The starting design is a nanobody that finds no reliable placement on its target, the bacterial glycine cleavage system H protein. All structures and outcomes here are computed predictions, and none comes from an experiment.

Target sequence: MKYTEEHEWLLPDGDDLITVGITSHAAEQLGDVVFVELPEVGTEVSKDDEIVVIESVKAASDILAPLDGEIVEVNEALVDNPGKINDDPQGDAWFFKIKPADLSPMDDYMDDAGYKAFIS

Starting nanobody: DVQLVESGGGLVQPGGSLRLSCAASGFTFSKYVMGWFRQAPGKEREFIGAIGRSGRLIYYAVSEKGRFTISRDNSKNTLYLQMNSLRPEDTAVYYCAAKRPGILTDLEEEYDYWGQGTLVTVSS

Predicted complex (target, then binder):
Amino acid sequence: MKYTEEHEWLLPDGDDLITVGITSHAAEQLGDVVFVELPEVGTEVSKDDEIVVIESVKAASDILAPLDGEIVEVNEALVDNPGKINDDPQGDAWFFKIKPADLSPMDDYMDDAGYKAFIS
Amino acid sequence: DVQLVESGGGLVQPGGSLRLSCAASGFTFSKYVMGWFRQAPGKEREFIGAIGRSGRLIYYAVSEKGRFTISRDNSKNTLYLQMNSLRPEDTAVYYCAAKRPGILTDLEEEYDYWGQGTLVTVSS
Repeated sequence: MKYTEEHEWLLPDGDDLITVGITSHAAEQLGDVVFVELPEVGTEVSKDDEIVVIESVKAASDILAPLDGEIVEVNEALVDNPGKINDDPQGDAWFFKIKPADLSPMDDYMDDAGYKAFIS
Repeated sequence: DVQLVESGGGLVQPGGSLRLSCAASGFTFSKYVMGWFRQAPGKEREFIGAIGRSGRLIYYAVSEKGRFTISRDNSKNTLYLQMNSLRPEDTAVYYCAAKRPGILTDLEEEYDYWGQGTLVTVSS
């Protein structure tokens, strides 16, 4: 699993897909999430595009595309139940799956130890 | 060296308007979340609002009543605060601040860089 400085976790799954969500650290900073806007499936994105909006009672955040690719799946359950992000941010509350044009940018992201150092 | 320099403060009558600017240098402005804070005499610093990297997402303090508008111009490395319908209670030193991308938050400790502030006085 890889991590960004924007507090995203990136999990390679089968068939060259990357599953993306936010870390428990980010979920704690946001507090109670009340609104999520997800991208449309089929959307082509470039790295650093603002593609998800999260709003909580005390904060707001974007999720940025971690690499160039196509959005192939979104977790629609988050629209109806945004609080799942607080309950299981690094598990069931994934946001989207991206099919990247090139996996090589994954090598530049932090591993678990690097992220723990980054947030400490 | 990172610098944030606020300007546009001054004396204004109640009901008036001011636009504050925050000129940024020493970092890639378009990669940072920016925020506005203020501190009135004898009070703790308070959050006004924050604006995302592109300027699309803006988060205002819950107490904000819609008189203030945050904007940014990434081509000029400048953050703005438009203040309308000013009241004596708005008298404060106004600060801009910058944080790495992520959450638009009111938590001061999340902001890495701070300006020196510009004084706004609202008085007859």

Numbering runs sequentially along each chain, not by an antibody scheme. Every swap is made in the nanobody, on the best design so far, called the template.

Problem: Isoleucine 103 in CDR3 has no dependable contacts yet. What does swapping it to serine do?

Solution: The design ranks worse and is dropped. Neither version settles on the target, so contacts cannot explain the difference.

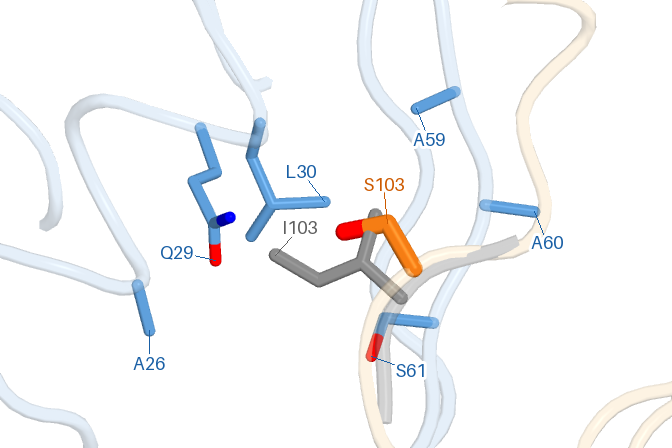
Isoleucine 103 to serine near target Ala26, Gln29 and Leu30, with the old side chain gray, the new one orange and target residues blue. Each close-up shows one of several predicted models, with close polar atoms joined by dashes; the text follows the consensus of the predictions, so the two can differ.

Problem: With contacts still undefined, how does leucine 57 to methionine in CDR2 fare alongside isoleucine 103 to tyrosine?

Solution: The pair scores below the template. The placement stays uncertain, and neither swap can be singled out.

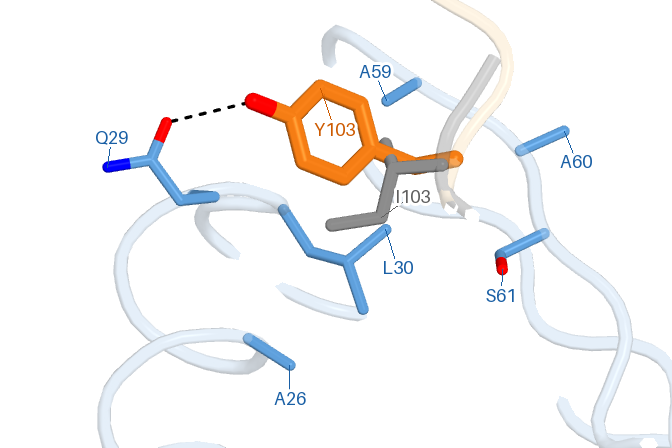
Isoleucine 103 to tyrosine near target Ala26, Gln29 and Leu30.

Problem: Tyrosine 59 to phenylalanine removes a hydroxyl from a CDR2 residue with no established partner. What follows?

Solution: This design ranks better and becomes the template. The nanobody now has a defined position, with Phe59 against target Lys58, Ala59 and Ala60, where a loop enters a strand. A plain ring probably suits this patch because burying a hydroxyl without a partner is costly.

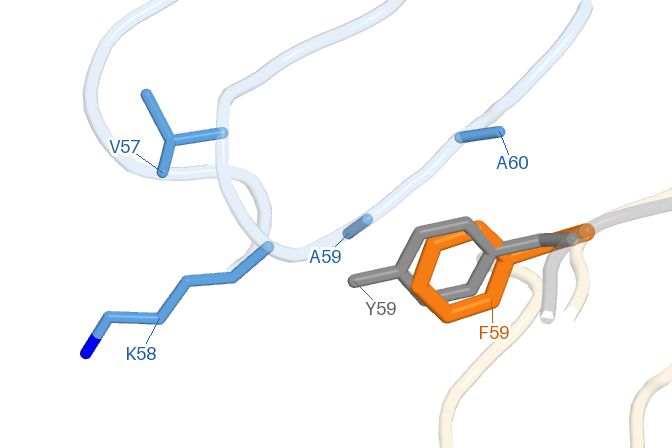
Tyrosine 59 to phenylalanine beside target Lys58, Ala59 and Ala60.

Problem: CDR3's Leu104 shares a backbone-to-backbone hydrogen bond with target Ala60. How does leucine 104 to lysine rank?

Solution: It ranks far worse, and the placement becomes unreliable. Lysine has the same backbone, so the likely trouble is a charged side chain beside small, nonpolar target residues.

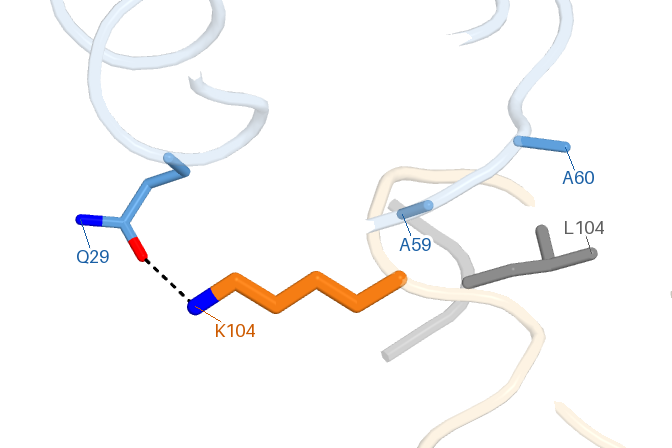
Leucine 104 to lysine near target Gln29, Ala59 and Ala60.

Problem: Lys31 in CDR1 makes no lasting contact. What comes of lysine 31 to arginine?

Solution: The design scores about level with the template, which stays. Arg31 lies near the similarly charged target Lys47 and seems to gain nothing there.

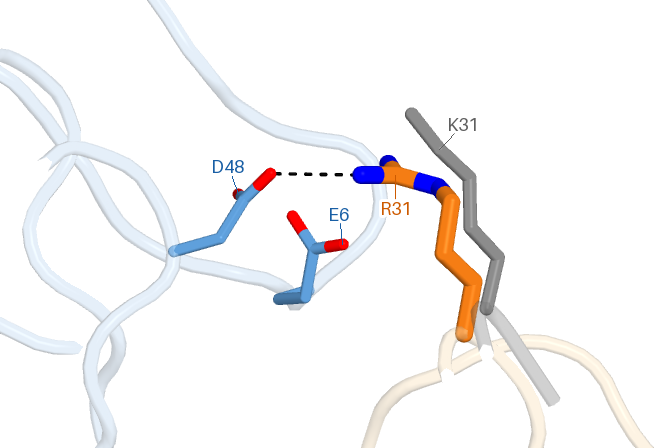
Lysine 31 to arginine, with target Glu6 and Asp48.

Problem: The nanobody's Phe59 rests on target residues 58 to 60, and its Leu104 bonds to Ala60. What if phenylalanine 59 to tyrosine accompanies leucine 104 to lysine?

Solution: The result scores far below the template, with no settled position. Each swap is unfavorable in a separate comparison, so both plausibly contribute.

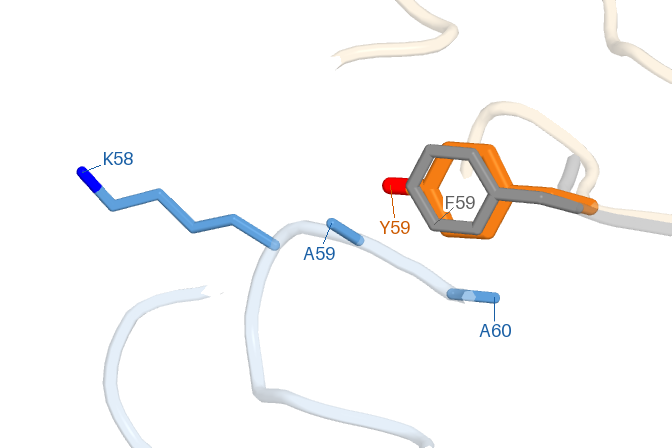
Phenylalanine 59 to tyrosine, overlaid on the template's pose beside target Lys58, Ala59 and Ala60.

Problem: CDR2's Ser54 hydrogen-bonds to target Glu50, and CDR3's Leu104 to target Ala60. How do serine 54 to lysine and leucine 104 to histidine fare?

Solution: Together they rank far worse, leaving the placement unclear. Lysine may be too long to replace serine's bond despite its complementary charge, or histidine too polar for position 104. The effects cannot be separated.

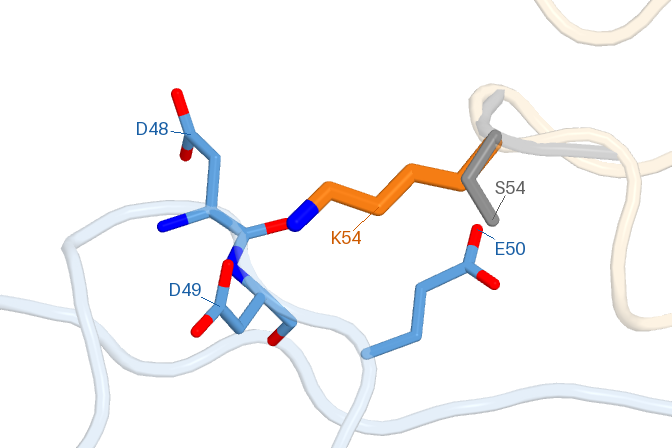
Serine 54 to lysine, overlaid on the template's pose near target Asp48, Asp49 and Glu50.

Problem: Nanobody Arg56 leans on target Glu50, while Ile103 meets the target's helical Ala26, Gln29 and Leu30. What about arginine 56 to threonine with isoleucine 103 to arginine?

Solution: This pair scores far below the template and loses its defined position. A charge on the largely nonpolar helical patch is a plausible cause, though losing Arg56 may also matter.

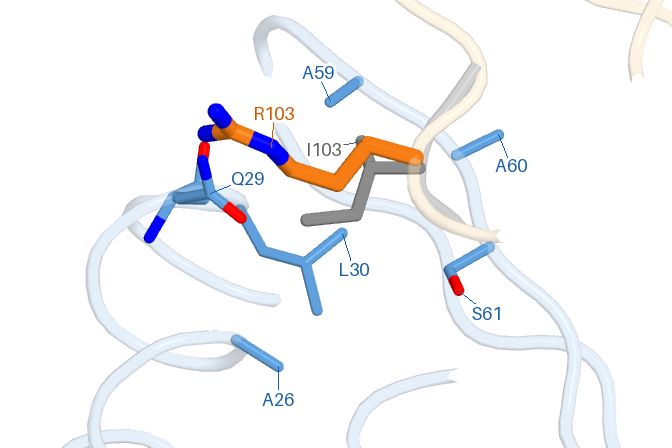
Isoleucine 103 to arginine, overlaid on the template's pose near target Ala26, Gln29 and Leu30.

Problem: Pro101 in CDR3 sits against target Glu6. What does proline 101 to asparagine change?

Solution: The ranking hardly moves, and the template keeps proline. Asn101 only grazes target Glu6 and His7, and nanobody Ile103 loses contact with target Ala26, suggesting some tolerance for looser packing here.

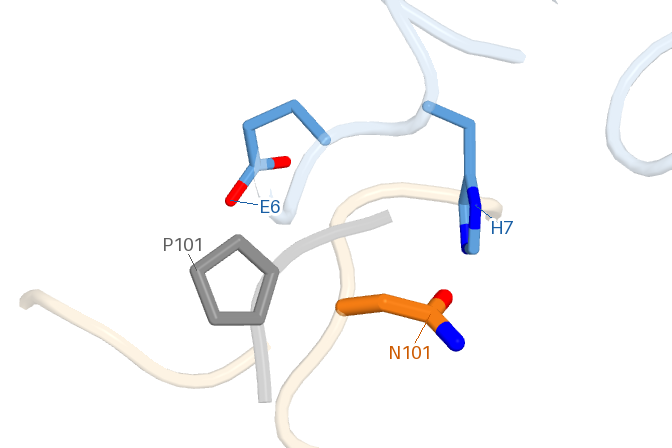
Proline 101 to asparagine beside target Glu6 and His7.

Problem: Nanobody Leu57 lies along the target strand at Ala60, Ser61 and Asp62. How does leucine 57 to asparagine do?

Solution: It ranks worse, with no dependable placement. The small polar amide probably gives up leucine's packing without reaching a new partner.

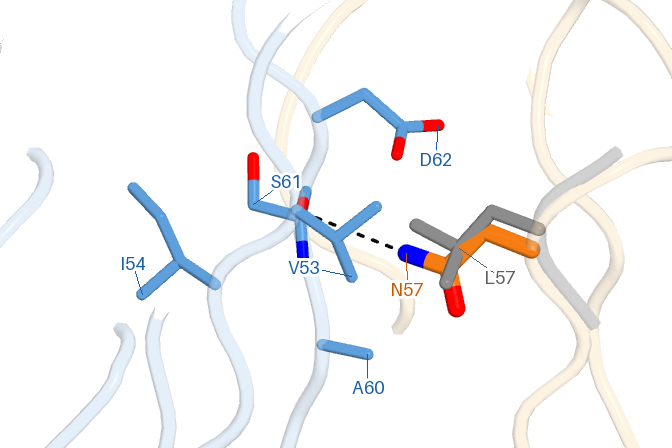
Leucine 57 to asparagine near target Ala60, Ser61 and Asp62.

Problem: Asp106 in CDR3 has no consistent partner. What results from aspartate 106 to isoleucine?

Solution: The design scores above the template and replaces it. Ile106 lies against target Lys58, and their backbones hydrogen-bond. Isoleucine favors an extended backbone and can cover lysine's hydrocarbon stem, which may explain the gain.

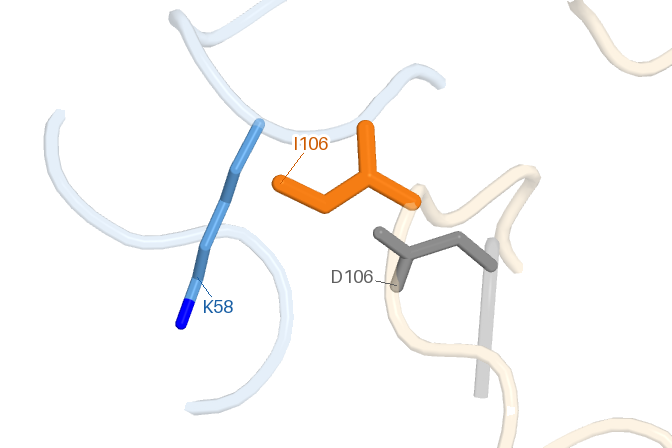
Aspartate 106 to isoleucine beside target Lys58.

Problem: CDR3's Thr105 just brushes target Lys58 and Ala59. How does threonine 105 to tryptophan compare?

Solution: Tryptophan ranks far worse, and no clear placement remains. Its bulk may disrupt the backbone bonds made by the residues on either side.

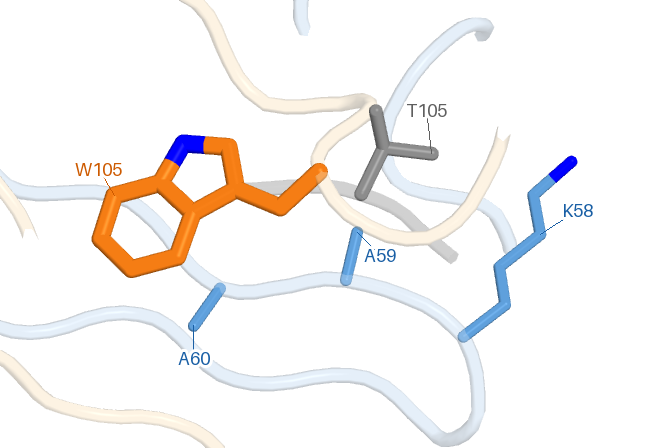
Threonine 105 to tryptophan, overlaid on the template's pose near target Lys58, Ala59 and Ala60.

Problem: The nanobody's Phe59 covers target residues 58 to 60, and its Ile103 the helical patch. What do phenylalanine 59 to tyrosine and isoleucine 103 to threonine produce?

Solution: The design falls far below the template and cannot be placed reliably. Both swaps bring a hydroxyl into a packed contact, a likely cost, though their shares are unknown.

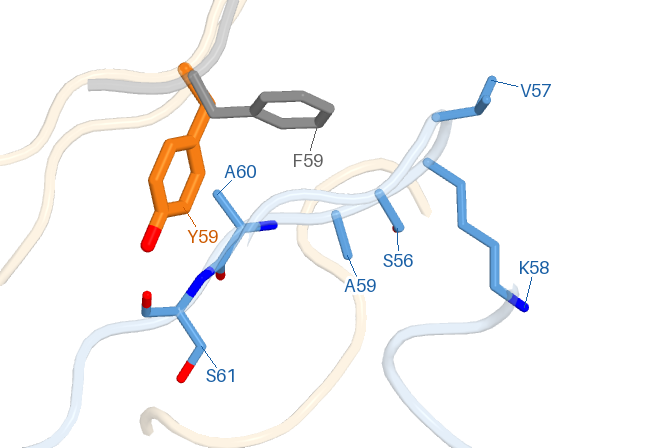
Phenylalanine 59 to tyrosine, overlaid on the template's pose along target Ser56 to Ser61.

Problem: Nanobody Leu57 still contacts target Ala60, Ser61 and Asp62. Where does leucine 57 to tyrosine rank?

Solution: It ranks far worse, with an uncertain position. The long, rigid side chain is probably too large for this spot.

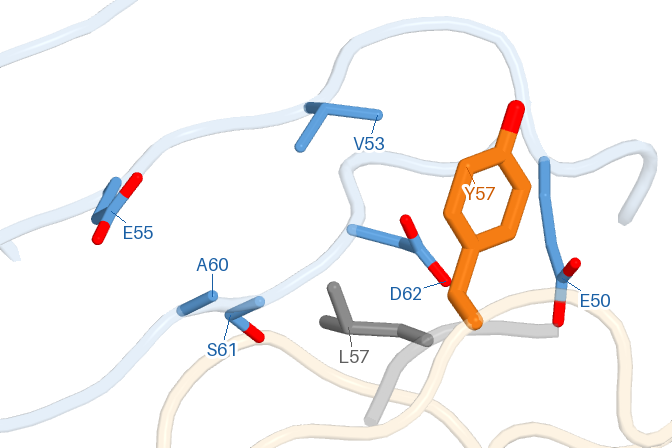
Leucine 57 to tyrosine near target Val53, Glu55 and Asp62.

Problem: Nanobody Leu57 rests on that same strand, while Leu104 both touches and bonds to target Ala60. What happens with leucine 57 to histidine plus leucine 104 to methionine?

Solution: The pair scores far above the template and is carried forward. His57 nestles against target Val53, Glu55 and Asp62, hydrogen-bonding to both acids, while Met104 keeps leucine's contacts.

Elsewhere in the nanobody, Ser54 adds a backbone hydrogen bond to target Glu50, Arg100 forms a salt bridge with target Glu5, and Pro101 also reaches Glu5. Nanobody Arg56 and Ile103 lose their packing with target Glu50 and Leu30, respectively. Histidine's compact polar ring may fit where asparagine is too short and tyrosine too large, but neither swap is tested alone, so the credit belongs to the pair.

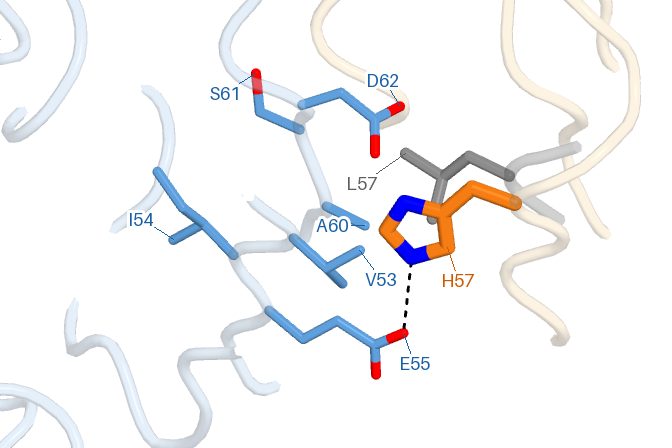
Leucine 57 to histidine near target Val53, Glu55 and Asp62.

Problem: Leu107 in CDR3 makes only glancing contact with target Lys58. What does leucine 107 to asparagine do?

Solution: The design ranks about even, so the template stands. Asn107 holds no regular contact, suggesting that this position contributes little.

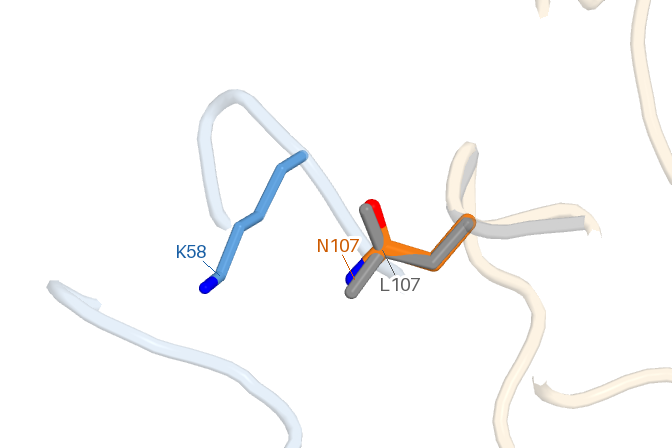
Leucine 107 to asparagine near target Lys58.

The best design carries leucine 57 to histidine, tyrosine 59 to phenylalanine, leucine 104 to methionine and aspartate 106 to isoleucine. It ranks far better than the start, and its interface is predicted with confidence.

Final nanobody: DVQLVESGGGLVQPGGSLRLSCAASGFTFSKYVMGWFRQAPGKEREFIGAIGRSGRHIFYAVSEKGRFTISRDNSKNTLYLQMNSLRPEDTAVYYCAAKRPGIMTILEEEYDYWGQGTLVTVSS

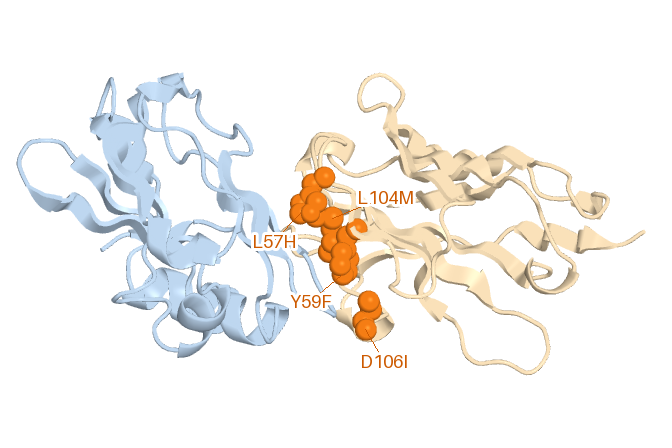
The final complex, with the target pale blue, the nanobody pale orange and side chains that differ from the start as orange spheres.

The predictions favor a binder that grips target Lys58 to Ala60 with both CDR2 and CDR3. That calls for phenylalanine at 59, leucine or methionine at 104 and isoleucine at 106, with the last two positions pairing backbone to backbone with the target. Nonpolar Ile103 covers the neighboring helix.

Around this core, the target's acids take polar partners: His57 for Glu55 and Asp62, small Ser54 for Glu50, Arg100 for Glu5, and Arg53 and the Gly102 backbone for Glu6. Binder positions 31, 101 and 107 tolerate the swaps tried.

The predictions disfavor a ring hydroxyl at 59, lysine at 104, tryptophan at 105, and asparagine or tyrosine at 57. Polar or charged residues at 103 also look best avoided, though most of that evidence comes from paired swaps.